Designing a minibinder against the DUF7222 domain-containing protein of Ashivirus

A phenylalanine sits on a loop of this target, directly after an aspartate and a glutamate and just before a tyrosine. That puts a greasy ring beside two negative charges, so a binder has to satisfy both. The target is the DUF7222 domain-containing protein from Ashivirus, possibly one domain of it.

Target sequence: MTDLYNALCDRFDDMDEIKDVAEYGCAAGVSGFIYSTELAEFFDKHEEEIEDELDALGYRFQDLVDTDEFYTMQEIKEKAVWVIVETFCHNKVDAAYDAA

Starting binder, 80 residues: MVEIEIIYEDEEKIEYIVRVYDENGEADEFLVILRKDSDSYKEIEVKRIRGPAGLSLRSLEKILDFLKENPRPKPYVNLN

Predicted structure:
């Protein structure tokens, strides 16, 4: 497992919120982190792993943004991390189901 | 290699077309808006225009940071 995965496990350890993200695409604590001032530091710390995960998922810049909209770099990072976190939450729910 | 063309400037902003070329000569193309704040450049935004979408977020961030520090750059720069 990667440093990114361990960081996600440490930060997102509330199974009820993980399930909410997997089912509804949102949870208050998860949104609170992603749209916080901490996001840029998190992204920069794990930049290579985030880029590798996005590549593995088939997400590139064009897949993160709408073609008729302008974005700041912060907003692009928010979208990138949402993709990573949603994937993490789906995997955690799947792993929990399989273990039951 | 990065090509940077200023296409519009007024008292509030500079607008650029930025082209990032790959080894095959194909380019990702962006519209970039750098907004002026009295005596500094604080806000920069990007809109995707076209391209094969090979650009990493790391490379995009380097380009945007470069423009914030060098708002009137030479037309061709190497940011690798």
């Amino acid at each position: 497992m990667t440093d990114l995965y361990n960081a996600l496990c440490d930060r997102f350890d509330d199974m009820d919120e993980i399930k909410d993200v997997a089912e509804y695409g949102c949870a208050a604590g998860v949104s609170g982190f992603i749209y916080s001032t901490e996001l840029a530091e998190f992204f920069d710390k794990h930049e290579e792993e985030i880029e590798d995960e996005l590549d593995a998922l088939g997400y590139r810049f064009q897949d993160l943004v709408d073609t008729d909209e302008f974005y700041t770099m912060q907003e692009i990072k928010e979208k990138a991390v949402w993709v990573i976190v949603e994937t993490f939450c789906h995997n955690k729910v799947d792993a929990a189901y399989d273990a039951a | 290699m990065v090509e940077i063309e200023i296409i519009y400037e007024d008292e509030e902003k500079i607008e650029y077309i930025v082209r990032v070329y790959d080894e095959n000569g194909e380019a990702d193309e962006f519209l970039v808006i750098l907004r002026k704040d009295s005596d500094s450049y604080k806000e920069i935004e990007v809109k995707r225009i076209r391209g094969p979408a090979g650009l990493s977020l790391r490379s995009l961030e380097k380009i945007l940071d470069f423009l914030k520090e060098n708002p009137r750059p030479k037309p061709y720069v190497n940011l690798n």

The phenylalanine is F70, with D68, E69 and Y71 around it. Nearby helices add greasy residues (F43, L54, F61, L64, M73, I76) and an acidic group (E47, E51, D52, D55). The binder meets the loop with strands 3 and 4 and the helices with its helix 1. All structures here are modeled and every binding outcome is a computed estimate; nothing has been tested in the lab.

Each change below is made to the working design, the best one so far, and is judged against it.

1. Q: On strand 3 of the binder, F30 has no steady target contact and L31 packs against target F70. On helix 1, L57 touches F43, E51, F61, L64 and I76, and its backbone hydrogen-bonds to E51. After F30L + L31H + L57I, how well is this binder predicted to bind?
A: Probably better than before, so this becomes the working design. L30 now meets F61, H31 stays on F70, and I57 keeps F43, L64 and I76 but loses the hydrogen bond. The new greasy contact with F61 may help, though three changes came together and none can be credited alone.

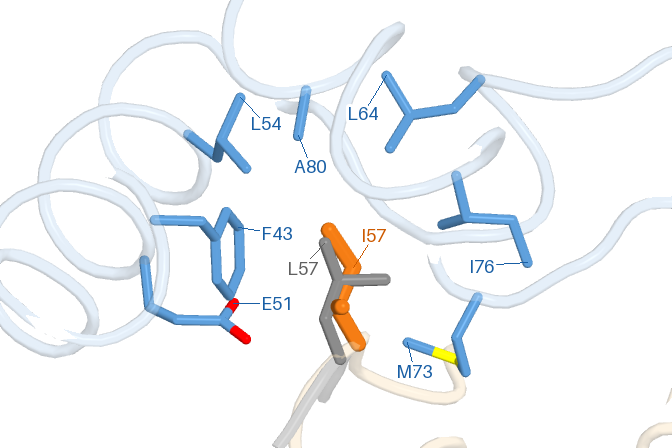
Close-up of L57I, with the old side chain in gray, the new one in orange and target residues including F43, E51, L64 and I76 in blue. Here and below, any dashes link polar atoms that lie close in one sampled model; the discussion ignores those that don't recur across predictions.

2. Q: Binder L30 packs on F61. E61, on helix 1, packs on M73 and forms a salt bridge with K77, but lies close to the like charges of D44 and E47. Does the L30R + E61K variant outperform the working design in predicted binding?
A: No, it is predicted to underperform by a wide margin, and the working design stays. R30 still touches F61, K61 now pairs with E47 instead of K77, and R58 gains salt bridges with E51 and D52. Putting a charge where a greasy side chain met F61 may be costly, but the contacts don't account for so large a drop.

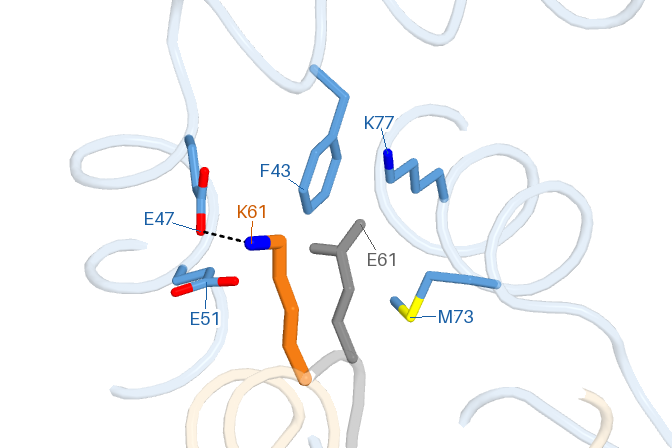
Close-up of E61K, with target residues F43, E47, E51, M73 and K77.

3. Q: E43, on strand 4, has no steady target contact. L55, in the loop before helix 1, shares a backbone-to-backbone hydrogen bond with F61. Is the E43D + L55V variant worth synthesizing if the goal is stronger predicted binding?
A: Probably not; predicted binding looks about the same, and the working design stands. D43 still has no steady contact, and V55 only grazes F61, without the hydrogen bond. The likely reading is that neither side chain carries much of the interface.

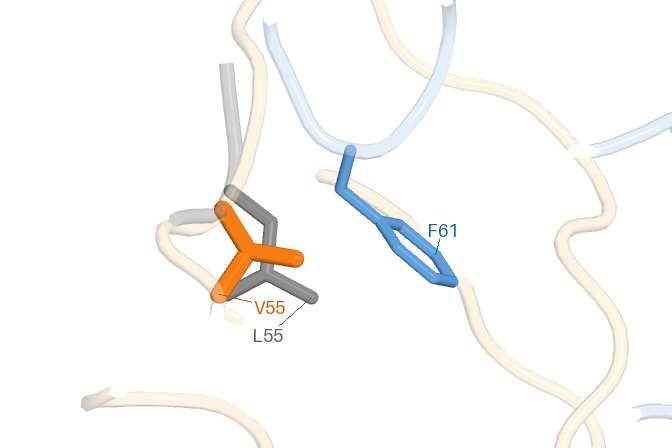
Close-up of L55V beside target residue F61.

4. Q: L30 packs on F61, K47 on strand 4 lies along D68, E69 and F70, and E61 touches M73 and bridges to K77. After L30V + K47R + E61A, how well is this binder predicted to bind?
A: Probably less well than before, so the design is not carried forward. V30 keeps F61, and R47 keeps all its contacts and adds a salt bridge with D68. A61 barely reaches M73 and has no charge to offer K77. That shortened side chain is a plausible cause, but the three changes can't be separated.

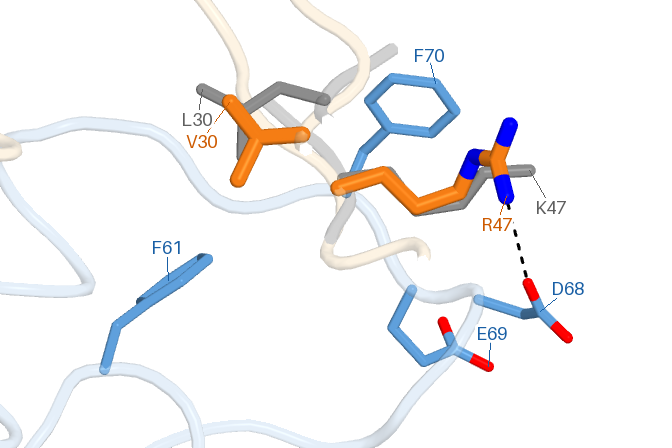
Close-up of K47R and L30V, with target residues F61, D68, E69 and F70.

5. Q: V46, on strand 4, shares a backbone-to-backbone hydrogen bond with Y71. L60, on helix 1, packs on F61 and M73. Does the V46I + L60F variant outperform the working design in predicted binding?
A: No, the prediction is that it falls far short, and the working design stays. On paper little is lost: I46 keeps the hydrogen bond and adds I76, while F60 still touches F61 and M73. The contacts don't explain the result; the extra bulk may fit poorly.

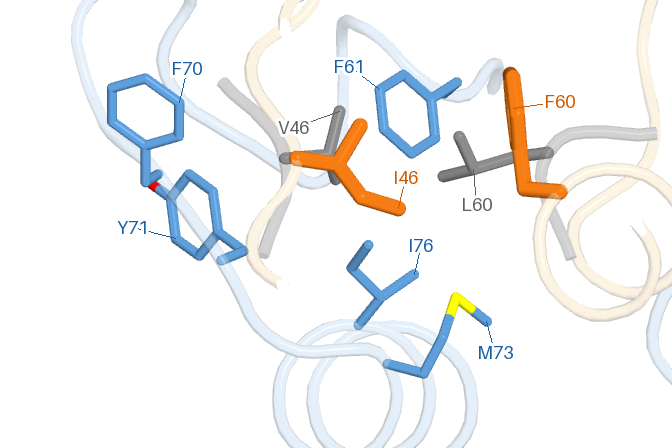
Close-up of V46I and L60F, with target residues F61, F70, Y71, M73 and I76.

6. Q: I33, on strand 3, packs on F70. V46 holds its backbone hydrogen bond with Y71, and I57 packs on F43, L64 and I76. Is the I33L + V46Q + I57T variant worth synthesizing if the goal is stronger predicted binding?
A: No, it is expected to bind far less well, and it is dropped. L33 stays on F70, and the Q46 side chain adds a hydrogen bond to the backbone of Y71. T57 hydrogen-bonds to E51 and touches M73, but gives up F43, L64 and I76. A small polar residue in a greasy pocket is a likely part of the trouble.

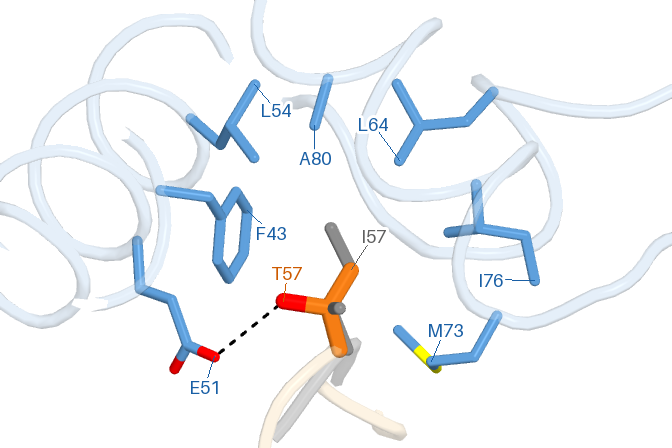
Close-up of I57T, with target residues including F43, E51, L64, M73 and I76.

7. Q: E61 packs on M73 and bridges to K77, with the acids D44 and E47 close by. After E61M, how well is this binder predicted to bind?
A: Probably better than before, and with a single change the credit is clear. The design with M61 becomes the working design. M61 packs on F43 and I76, and the salt bridge with K77 is gone, as is the backbone hydrogen bond from R58 to E51. Removing a negative charge from beside two acids, and adding a greasy side chain, probably outweighs those losses.

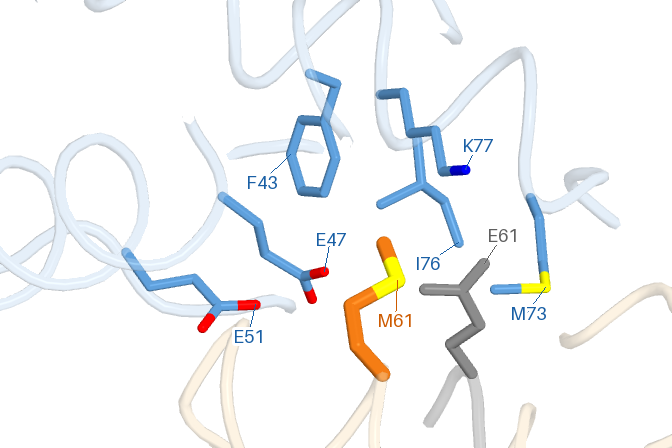
Close-up of E61M, with target residues F43, E47, E51, M73, I76 and K77.

8. Q: V46 now packs on F61 as well as sharing its backbone hydrogen bond with Y71. Does the V46R variant outperform the working design in predicted binding?
A: No, it is predicted to do far worse, and this change stands alone. R46 barely touches F70, and both the F61 contact and the hydrogen bond disappear. Neighboring K47 also loses D68 and E69. A long, charged side chain seems a poor substitute for a compact greasy one here.

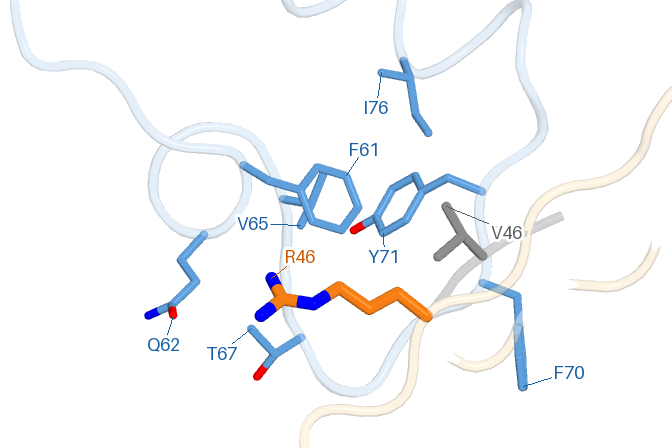
Close-up of V46R, with target residues including F61, Q62, F70 and Y71.

9. Q: K47 lies along D68, E69 and F70. Is the K47R variant worth synthesizing if the goal is stronger predicted binding?
A: Probably not; predicted binding looks about the same, and K47 remains. R47 keeps all three contacts and adds a salt bridge with D68, while R48 gains a hydrogen bond to T67 and a backbone one with D68. Since both residues are positively charged, the swap may simply preserve what the acidic loop already had.

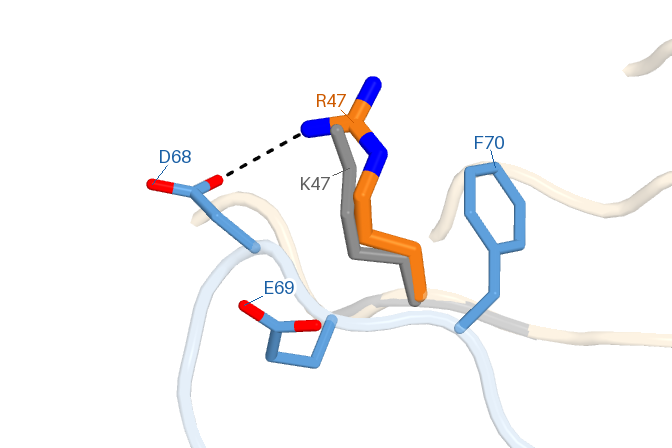
Close-up of K47R, with target residues D68, E69 and F70.

10. Q: L30 packs on F61, and K47 on D68, E69 and F70. R58, on helix 1, packs on E51 and forms salt bridges with E51, D52 and D55. After L30F + K47Y + R58H, how well is this binder predicted to bind?
A: Probably far less well than before, and the working design stands. F30 still meets F61, and Y47 keeps its neighbors and hydrogen-bonds to D68. H58 keeps only E51, by packing and a hydrogen bond. Losing the salt bridges to the acidic group is a likely contributor, though three changes are mixed together.

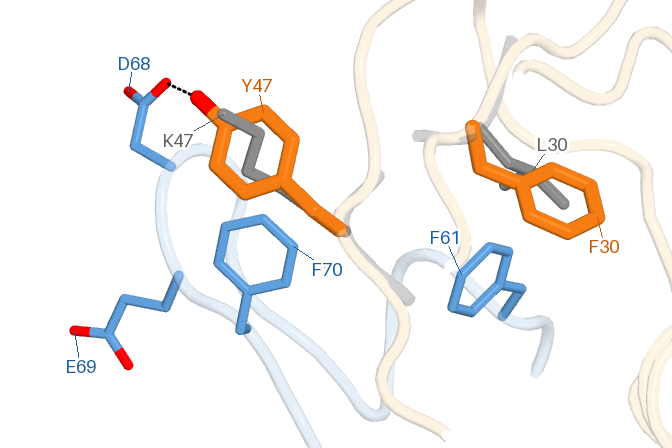
Close-up of K47Y and L30F, with target residues F61, D68, E69 and F70.

11. Q: H31 packs on F70, L60 on F61 and I76, and L64, further along helix 1, on M73. Does the H31W + L60M + L64F variant outperform the working design in predicted binding?
A: No, it is predicted to underperform, and it is set aside. W31 stays on F70 and F64 on M73, but M60 keeps only F61. Elsewhere, E45 loses F70 and M61 loses I76. The thinner contact with I76 may matter; which change is to blame is unknown.

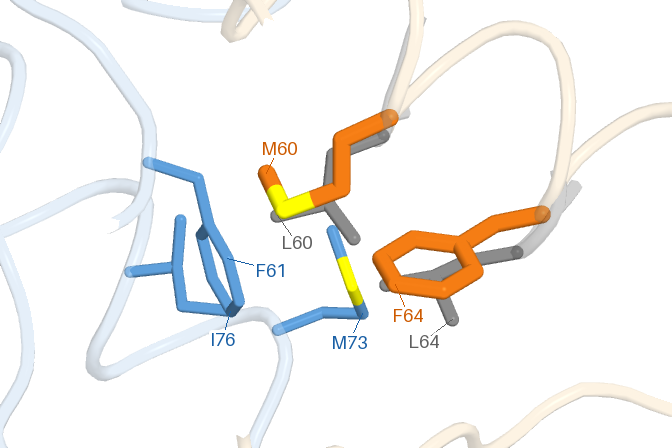
Close-up of L60M and L64F, with target residues F61, M73 and I76.

12. Q: I57 now packs on L54, R60, F61 and L64, and M61 on F43 and I76. Is the I57L + M61Y variant worth synthesizing if the goal is stronger predicted binding?
A: No, it is expected to bind far less well, and the working design stays. L57 touches only F43 and L64, while Y61 reaches F43, M73 and K77 but not I76. The bulkier, more polar tyrosine may suit this greasy spot less well than methionine, but the two changes are not separated.

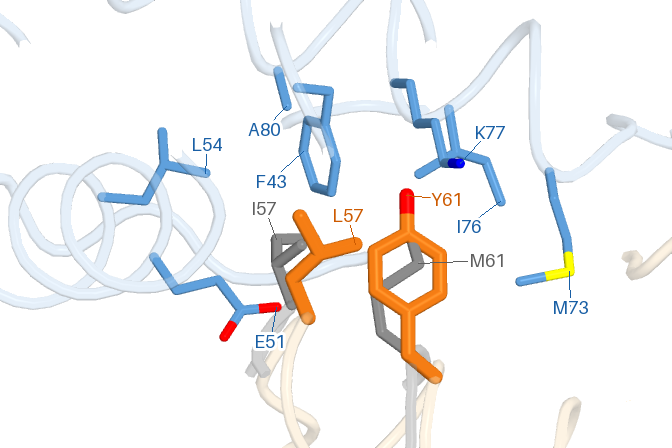
Close-up of I57L and M61Y, with target residues including F43, L54, M73, I76 and K77.

13. Q: I33 packs on F70, K47 on D68, E69 and F70, and K68, late in helix 1, only brushes M73. After I33E + K47F + K68F, how well is this binder predicted to bind?
A: Probably less well than before, so the working design is kept. E33 and F68 have no steady contact, and F47 barely meets E69 and F70. The loop loses a greasy partner for F70 and a positive charge near its acids, which together could explain the decline.

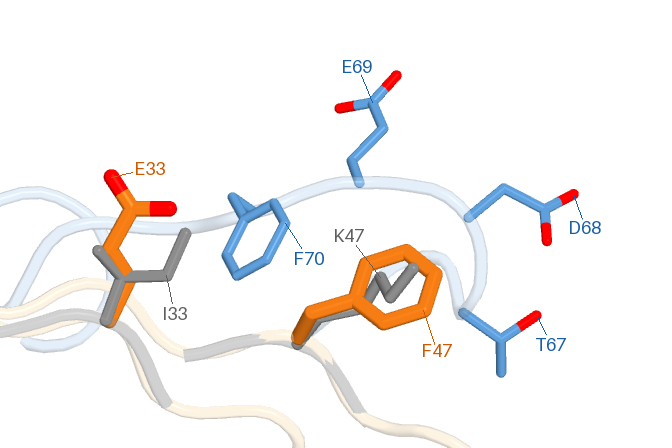
Close-up of K47F and I33E, with target residues T67, D68, E69 and F70.

14. Q: I44, on strand 4, packs on M73, and K47 on D68, E69 and F70. Does the I44W + K47I variant outperform the working design in predicted binding?
A: No, the prediction is a large loss, and it is not kept. W44 stays on M73 and adds a backbone-to-backbone hydrogen bond with it. I47 only grazes E69 and F70, and R48 loses its hydrogen bond to Q62. An uncharged residue beside the acidic loop is a plausible weakness, but the tryptophan's share is unknown.

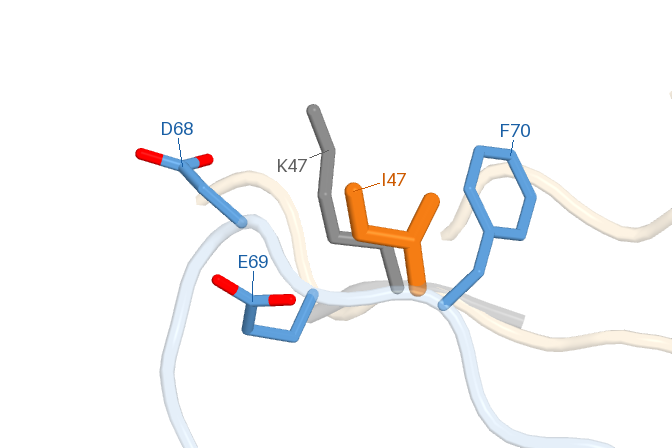
Close-up of K47I, with target residues D68, E69 and F70.

15. Q: R58 packs on E51 and bridges to E51, D52 and D55, while L60 packs on F61 and I76. Is the R58S + L60A variant worth synthesizing if the goal is stronger predicted binding?
A: No, it is expected to bind less well, and the working design is unchanged. S58 keeps E51 and hydrogen-bonds to D55, but has no charge to form salt bridges. A60 keeps F61 and loses I76. Both side chains are shorter and give up contacts, so either or both could be responsible.

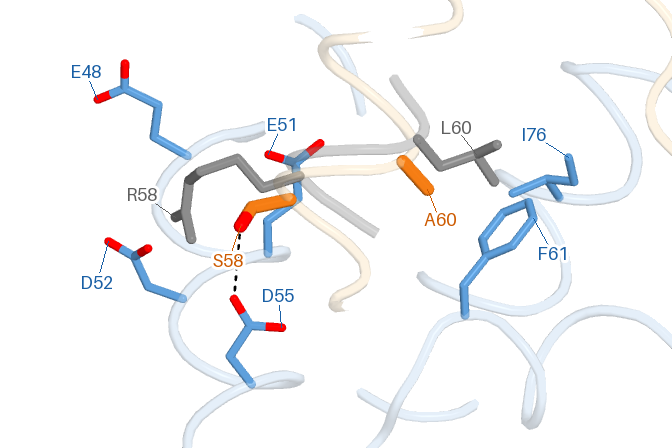
Close-up of R58S and L60A, with target residues E48, E51, D52, D55, F61 and I76.

16. Q: E45, on strand 4, packs on F70 and T72, and M61 on F43 and I76. After E45Q + M61E, how well is this binder predicted to bind?
A: Probably less well than before, and M61 stays. Q45 packs on F70 and Y71. E61 regains its salt bridge with K77 and its contact with M73, but again sits near D44 and E47. That fits the earlier predicted gain from E61M, where a negative charge left this spot, although E45Q may also contribute.

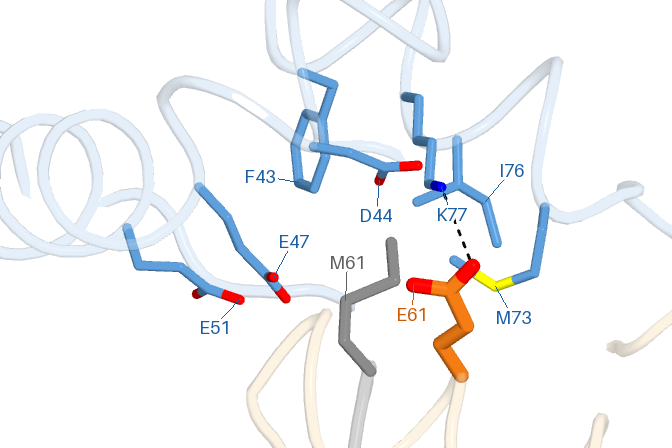
Close-up of M61E, with target residues including F43, D44, E47, I76 and K77.

17. Q: L30 packs on F61, L55 shares a backbone hydrogen bond with F61, and L64 packs on M73. Does the L30A + L55F + L64F variant outperform the working design in predicted binding?
A: No, it is predicted to underperform, and it goes no further. F55 keeps the hydrogen bond and F64 keeps M73, but A30 has no steady contact. Alanine is probably too small to replace leucine against F61, though the two phenylalanines could also play a part.

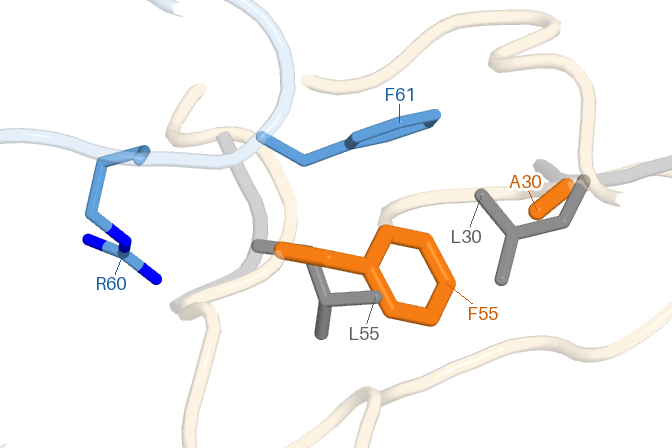
Close-up of L55F and L30A, with target residues R60 and F61.

18. Q: R48, on strand 4, packs on F61 and Q62 and hydrogen-bonds to Q62. I57 packs on L54, R60, F61 and L64. Is the R48Q + I57K variant worth synthesizing if the goal is stronger predicted binding?
A: No, it is expected to bind far less well, and the working design holds. Q48 keeps its packing but not its hydrogen bond. K57 touches F43, L54, L64, I76 and A80 and bridges to E51, so a simple count of contacts would mislead. Placing a charge among so many greasy residues may cost more than the salt bridge returns.

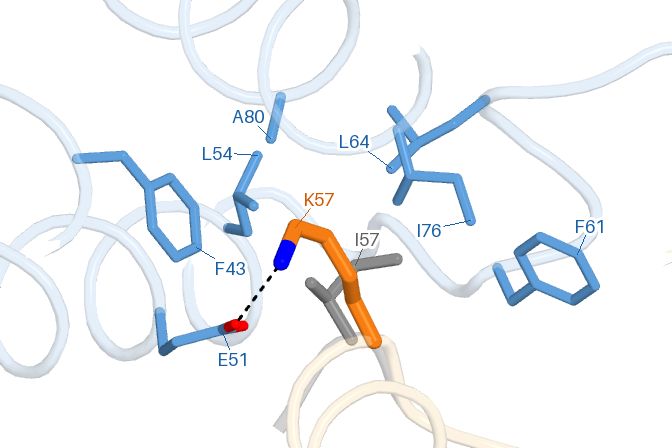
Close-up of I57K, with target residues including F43, E51, L54, F61, L64 and I76.

19. Q: R48 packs on F61 and Q62 and hydrogen-bonds to Q62, while G51, in the loop after strand 4, barely touches Q62. After R48L + G51A, how well is this binder predicted to bind?
A: Probably better than before, and this becomes the working design. L48 packs on F61, Q62, V65 and T67 and shares a backbone-to-backbone hydrogen bond with D68, and A51 packs on Q62. Wider greasy contact is a reasonable explanation, but the two changes are not separated.

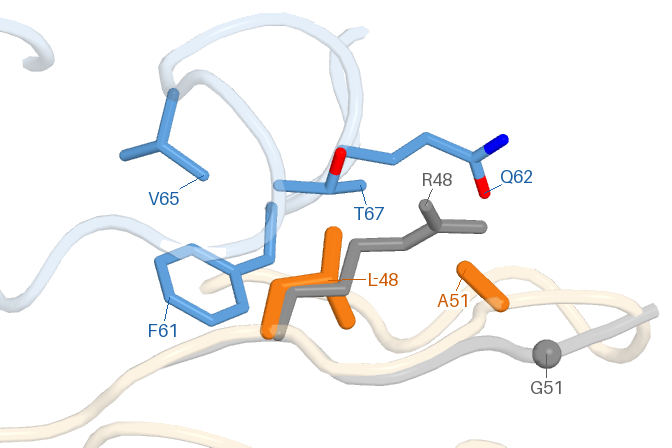
Close-up of R48L and G51A, with target residues F61, Q62, V65 and T67.

This last design is the best overall, and is predicted to bind far better than the starting one. It differs by F30L, L31H, R48L, G51A, L57I and E61M.

Final binder: MVEIEIIYEDEEKIEYIVRVYDENGEADELHVILRKDSDSYKEIEVKLIRAPAGLSIRSLMKILDFLKENPRPKPYVNLN

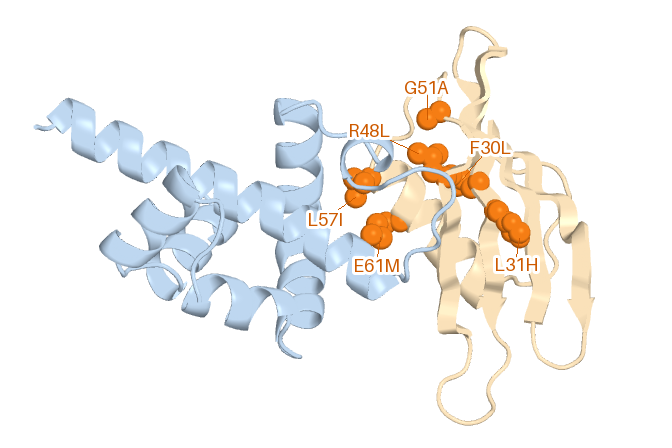
The whole final complex, with the target in pale blue, the binder in pale orange and the side chains that differ from the start as orange spheres.

What does this target want from a binder? The predictions favor a greasy core with positive charge at its acidic edges. Around F61, they favor leucine at binder position 30, valine at 46 and leucine at 60. V46R is predicted to fail badly by itself; the other replacements at these positions lost only in company, so their individual costs are uncertain. Position 57 favors isoleucine, and threonine, leucine and lysine all appeared in losing combinations. Position 61 favors methionine, the best supported choice, since E61M alone brought a predicted gain.

At the F70 loop, position 47 wants a positive charge. Lysine and arginine look equivalent in the predictions, while tyrosine, phenylalanine and isoleucine came only with losses. I33 and H31 both pack on F70 and are reasonable to keep. R58 faces E48, E51, D52 and D55, and its replacements, histidine and serine, each tested alongside other changes, were predicted to do worse. Leucine at 48 and alanine at 51 are favored as a pair. Position 43 appears tolerant, and so does 55 toward valine.

What the predictions warn against is charge in the greasy center, side chains too short to reach their partners and, less certainly, extra bulk in spots already filled. They also warn against trusting contacts alone, since some designs that gained salt bridges or packing were still predicted to fall far behind.